Side-chain substitutions in a nanobody against a DUF3168 protein

The target is a DUF3168 domain-containing protein from Selenomonadaceae, and the sequence here may be just one domain of it. The site is a patch of strands with adjoining loops, and the binder is a nanobody.

Target sequence: MSVLSEVYQSLKASADVTSLLAEGRKSIYHGWSKDAGSYPVLIYGIAADVPHITADNREVSHFVTIRIHIVTKNGAFTKLFHAVNAAMVNLGYMRKMCNEVNDDDLRIMICDYTISKKVEE

Starting nanobody: QVQLQESGGGLVQAGGSLRLSCAASGSISSIKAMGWYRQAPGKEREQVAGINSSGMTYYADSVKGRFTISRDNDTVYLQMNSLKPEDTAVYYCAASLRYFFYKESDIKYWGQGTQVTVSS

Predicted starting complex, target first:
Amino acid sequence: MSVLSEVYQSLKASADVTSLLAEGRKSIYHGWSKDAGSYPVLIYGIAADVPHITADNREVSHFVTIRIHIVTKNGAFTKLFHAVNAAMVNLGYMRKMCNEVNDDDLRIMICDYTISKKVEE
Amino acid sequence: QVQLQESGGGLVQAGGSLRLSCAASGSISSIKAMGWYRQAPGKEREQVAGINSSGMTYYADSVKGRFTISRDNDTVYLQMNSLKPEDTAVYYCAASLRYFFYKESDIKYWGQGTQVTVSS
Repeated sequence: MSVLSEVYQSLKASADVTSLLAEGRKSIYHGWSKDAGSYPVLIYGIAADVPHITADNREVSHFVTIRIHIVTKNGAFTKLFHAVNAAMVNLGYMRKMCNEVNDDDLRIMICDYTISKKVEE
Repeated sequence: QVQLQESGGGLVQAGGSLRLSCAASGSISSIKAMGWYRQAPGKEREQVAGINSSGMTYYADSVKGRFTISRDNDTVYLQMNSLKPEDTAVYYCAASLRYFFYKESDIKYWGQGTQVTVSS
């Protein structure tokens, strides 16, 4: 199962996440999506996937960073942030940052989650 | 107060490659996303690819797997591989003040366009 599919399934399976989204699991988008029409929604994607150097010519892990945008019109992030964070931590990700930005009438919290994956995984 | 300067267009045989560049200058700190549109003769202008300041990318279905958008500082690149005659169009660099734009009306700044012609 791909990294993106695992992230989607974890977010979709969390009732704490989907109950707070405008249209439940339908409000979880991979990447640059169309105008959602109702909020809040989640937008996720790969922000980085960088290889490690091998030790003694053996394959090493690579770091994958998932960026999750919590997109609202009112900036009420707290409950949805905690739910998303719990789902990502449950997958073994470490949160590296969260920032808030405005995008016209949207209030967005952008969170990066990083995990080390072995090449064969 | 933002200028977009395109380069890299031209004539290429089918199956070939081109790399388009778009350099942004001026008051560029407000730009949240950049990308490429194209317009073939007799057709409506369509979005081809985009990249925003949060690192998310978009590709039209017709170019997925063949085109790659990337950014280096204030310059955005479109690497176009496995070109087909139907890729023939004027390609426009576009810049938006929004992270996630959905319509041409969300584009604040346009380049002048560069011709890409793919011969069979």

Numbering runs sequentially along each chain, without an antibody scheme. The target's strands contribute I43, G45, R67, H69, V101 and D103, while its loops supply G31 through D35 and the acidic D104. All structures and binding effects here are computed, so experiments might tell a different story.

Each trial is compared with the best design so far, and a substitution carries forward only where I say so.

Trial 1 changes T to M at position 57, in CDR2, and is predicted to be tolerated, with no real gain. Threonine only grazes the target's W32, and methionine just brushes W32 and G31. The longer side chain seems to find little to hold here.

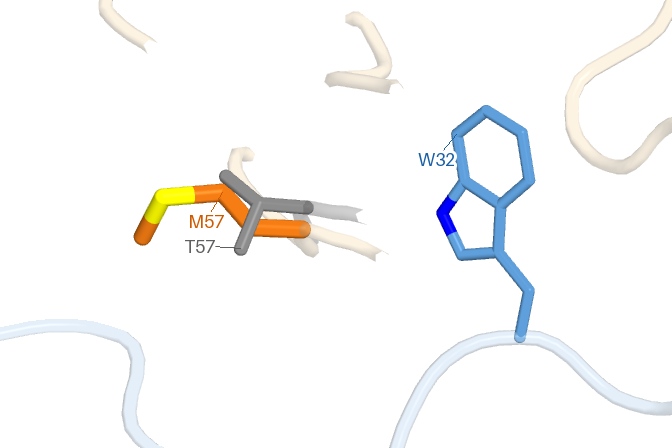
T to M at position 57 near target W32, with the old side chain gray, the new one orange and the target blue. Here and below, any dashes link polar atoms that lie close in one sampled model; some don't hold up in repeat predictions, and the text doesn't count them.

In trial 2, F to S at position 100, in CDR3, is predicted to be damaging. Phenylalanine lies against the target's I43 and H69, whereas the serine variant cannot be placed reliably on the target. A small polar group probably cannot replace the ring's cover over these strands.

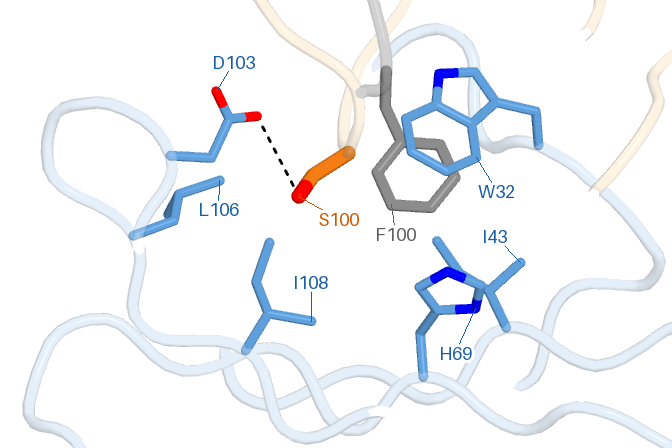
F to S at position 100, with target W32, I43 and H69.

Trial 3, Y to F at position 58 in CDR2, is predicted to be neutral. Either ring rests against the target's W32, which suggests that the tyrosine hydroxyl contributes little.

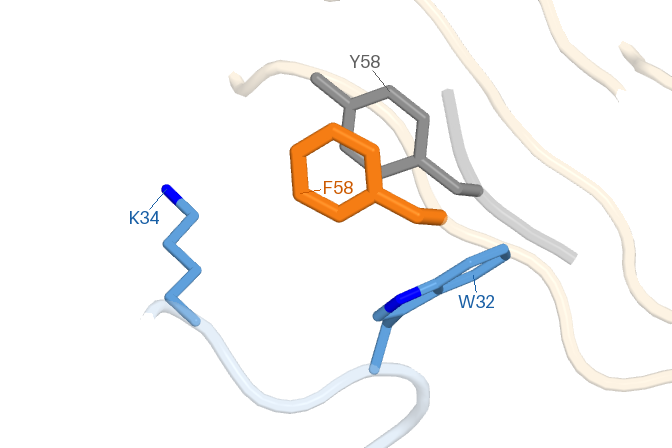
Y to F at position 58, beside target W32 and K34.

Trial 4 substitutes Y to Q at position 102, in CDR3, and is predicted to be advantageous. Tyrosine lies along the target's S33, K34 and D35, while glutamine makes a hydrogen bond to the S33 backbone. A flexible amide may suit this polar loop better than a bulky ring. Q102 becomes part of the best design so far.

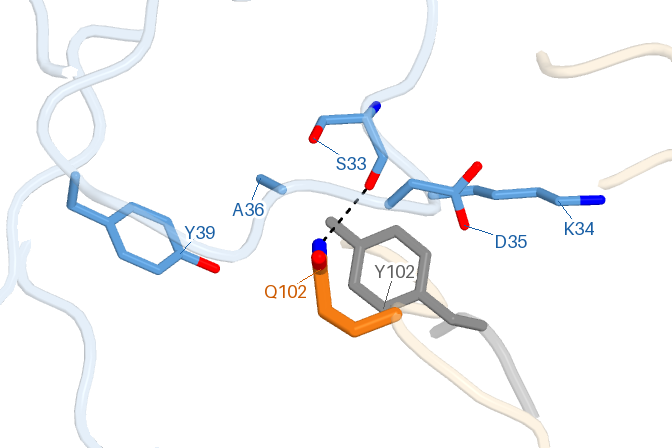
Y to Q at position 102, with target S33, K34 and D35.

For trial 5, Q to R at position 102, the predicted effect is damaging. Arginine contacts the target's K34 but gives up the hydrogen bond to S33. That loss is a plausible cause, and setting a positive charge beside a lysine may add to it.

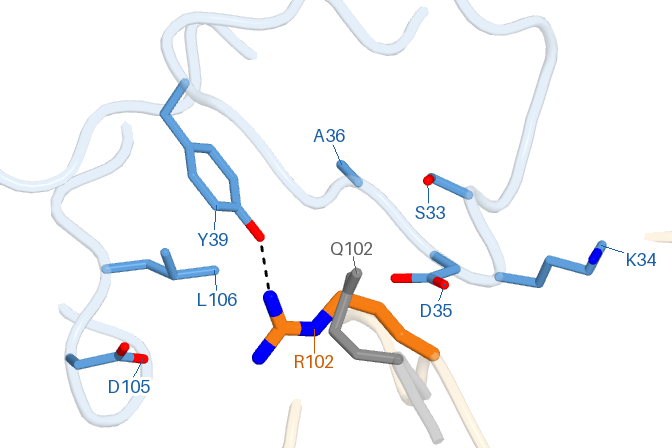
Q to R at position 102, near target S33, K34 and D35.

Trial 6 changes I to W at position 51, in CDR2, and is predicted to be damaging. Neither residue does more than skim the target's W32, but contacts shift elsewhere. The binder's F100 gains a backbone hydrogen bond to target D103, while its Y99 loses contact with target V101, and its F101 and Q102 lose their hydrogen bonds to target W32 and S33. The large indole may be disturbing how CDR3 sits.

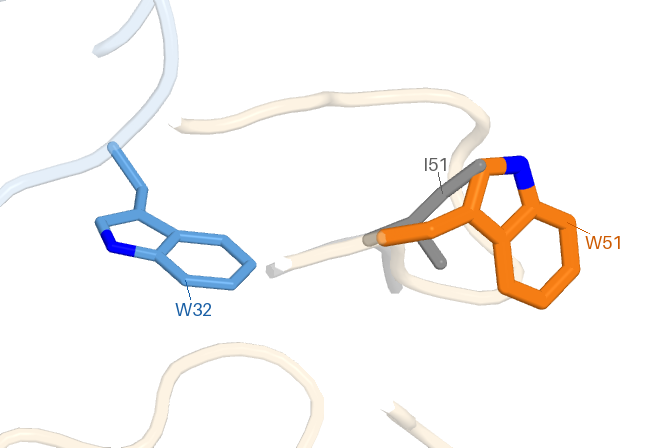
I to W at position 51, with target W32.

In trial 7, S to Y at position 54, in CDR2, is predicted to be severely damaging. Serine sits against the target's H69 and hydrogen bonds to it, while its backbone bonds to target R67. With tyrosine, no dependable binding arrangement emerges. The likely reason is that this close polar fit leaves no room for a ring.

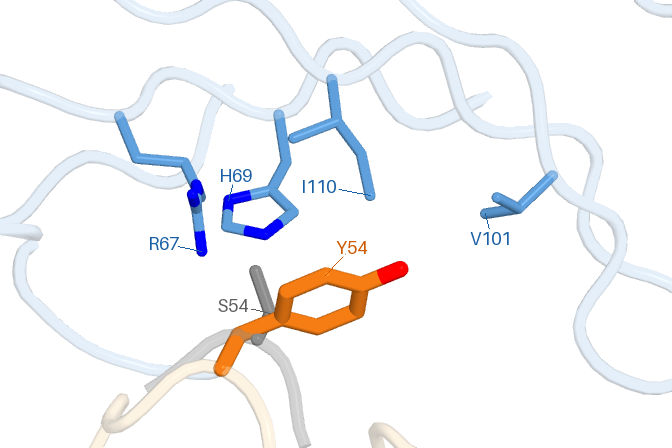
S to Y at position 54, beside target R67 and H69.

Trial 8, M to I at position 56 in CDR2, is predicted to be damaging. Both side chains touch the target's G31, G45 and H69, so the contacts alone do not explain it. Possibly flexible methionine follows the surface better than branched isoleucine.

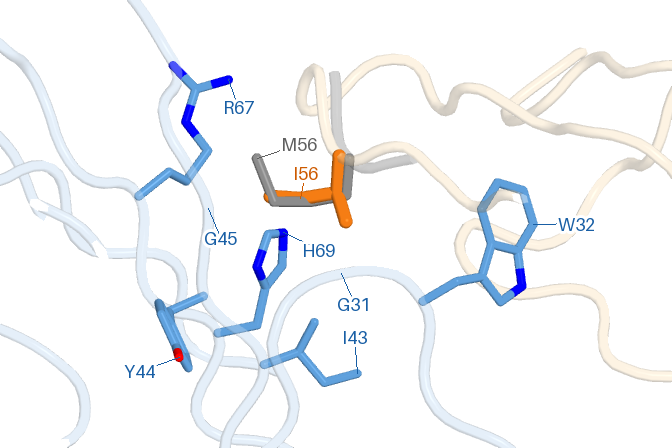
M to I at position 56, with target G31, G45 and H69.

Trial 9 makes F to Q at position 100, with a severely damaging predicted effect. In the best design so far, this phenylalanine contacts the target's W32, I43 and H69, spanning loop and strands. The glutamine variant has no trustworthy placement. Together with the serine result, this points to a need for a large nonpolar group.

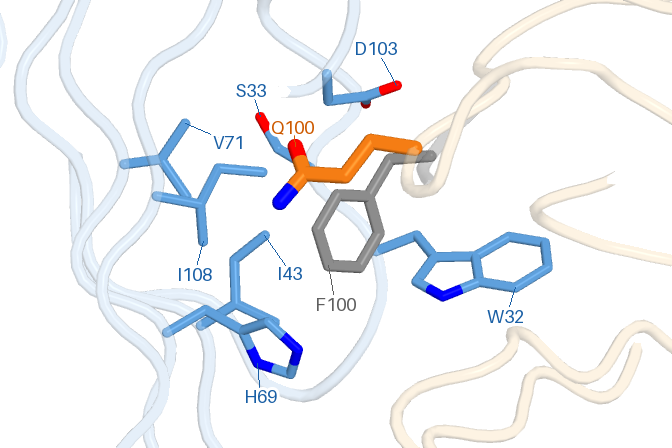
F to Q at position 100, near target W32, I43 and H69.

N to V at position 52, in CDR2, is trial 10, and it is predicted to be highly damaging. Asparagine nestles against the target's W32, while valine leaves the binding arrangement uncertain. The amide might also support the shape of CDR2, though the contacts cannot establish that.

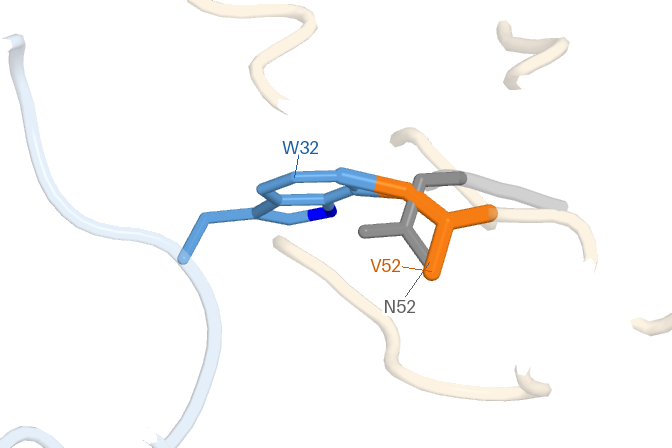
N to V at position 52, beside target W32.

Trial 11 changes R to I at position 98, in CDR3, and is predicted to be severely damaging. Arginine lies against the target's D104 and forms a salt bridge with its D105. The isoleucine variant cannot be positioned with confidence, presumably because a short hydrocarbon offers this acidic loop neither charge nor hydrogen bonds.

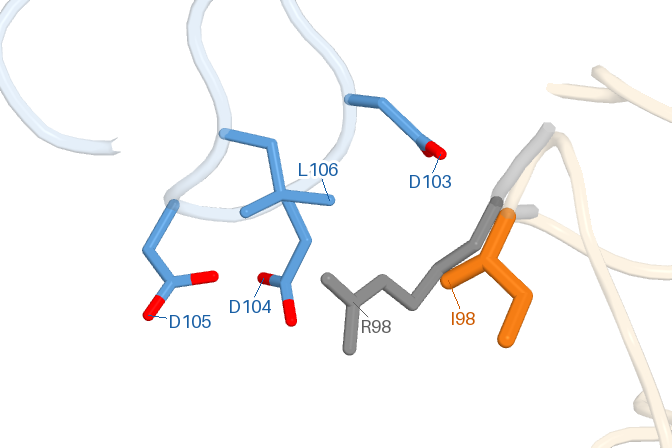
R to I at position 98, with target D103, D104 and D105.

In trial 12, R to K at position 98 is predicted to be damaging. Lysine touches the target's D103 and D104, and its salt bridge goes to D104 instead of D105. It fares less badly than isoleucine, so charge seems to matter, but arginine's longer reach and broader hydrogen bonding group probably count too.

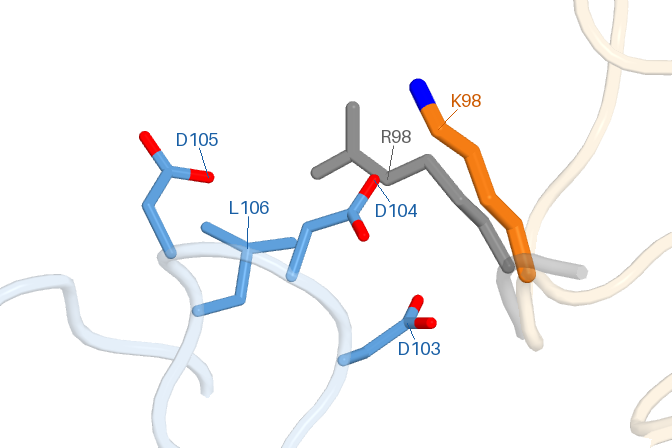
R to K at position 98, near target D103, D104 and D105.

Trial 13, Y to M at position 99 in CDR3, is predicted to be advantageous. Methionine keeps both the packing and the backbone hydrogen bond with the target's D103, but drops tyrosine's contact with target V101. Elsewhere, the binder's K32 in CDR1 gains a salt bridge to D103, and its Q102 loses the bond to target S33. The slimmer side chain may let that charge pair form. M99 joins Q102 in the best design so far.

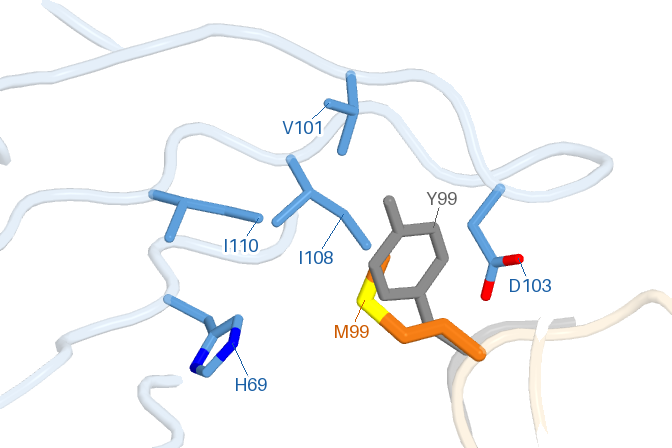
Y to M at position 99, with target V101 and D103.

Trial 14 applies M to I at position 56 in this new background, where it is again predicted to be damaging. Methionine now touches the target's G45, R67 and H69. Isoleucine keeps H69 and picks up G31 but loses the other two, consistent with an unbranched chain reaching across the strands more easily.

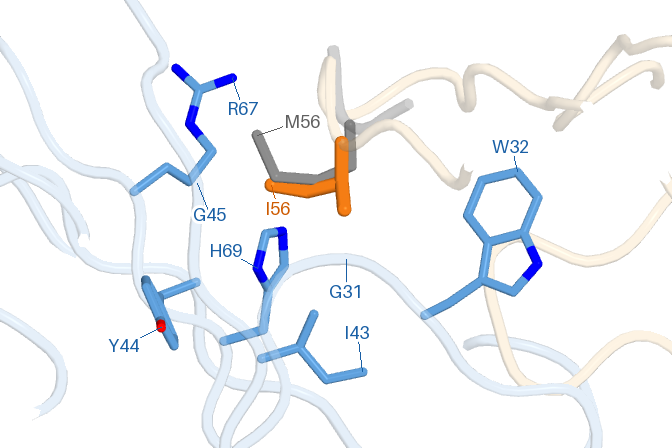
M to I at position 56, with target G31, G45, R67 and H69.

In trial 15, Y to R at position 58 is predicted to be advantageous. Arginine preserves the contact with the target's W32, and the binder's Q102 now hydrogen bonds to both the backbone and side chain of target S33. A cation can interact favorably with a tryptophan face, which might explain why arginine helps where phenylalanine makes no difference. It also brings a like charge near target K34, apparently at an acceptable cost. R58 is kept.

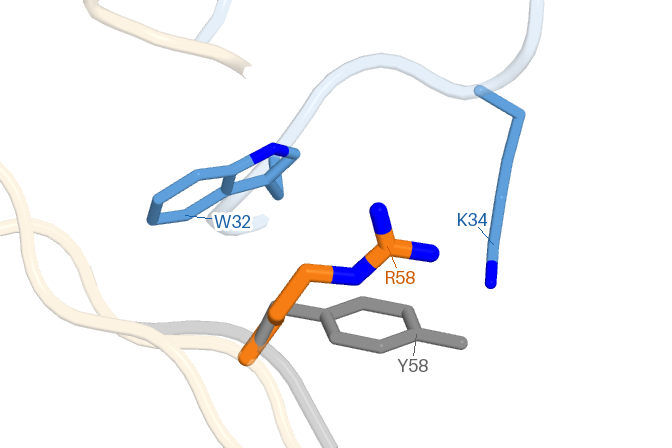
Y to R at position 58, beside target W32 and K34.

The best design overall combines Y to R at position 58, Y to M at position 99 and Y to Q at position 102. It is predicted to be far better than the start, although confidence in its modelled interface is only moderate.

Final nanobody: QVQLQESGGGLVQAGGSLRLSCAASGSISSIKAMGWYRQAPGKEREQVAGINSSGMTRYADSVKGRFTISRDNDTVYLQMNSLKPEDTAVYYCAASLRMFFQKESDIKYWGQGTQVTVSS

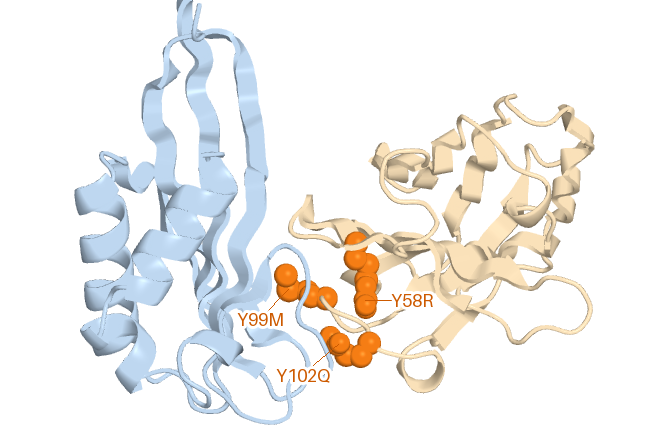
The final complex, with the target pale blue, the binder pale orange and the substituted side chains at positions 58, 99 and 102 as orange spheres.

The predictions favor a binder that surrounds the target's W32, here with N52, R58, F100 and F101, the last also making a backbone hydrogen bond to it. Over the target's strands, they favor a large nonpolar ring at binder position 100, a small hydrogen bonding residue at 54 and flexible methionine at 56. The target's acidic D103 and D104 are met by the binder's positive K32 and R98, with methionine preferred to tyrosine at 99. Along the target's S33 loop, glutamine at binder position 102 does better than tyrosine or arginine.

The predictions argue against bulky rings at binder positions 51 and 54, valine at 52, isoleucine at 56 and polar residues at 100, and against giving up arginine at 98, even for lysine.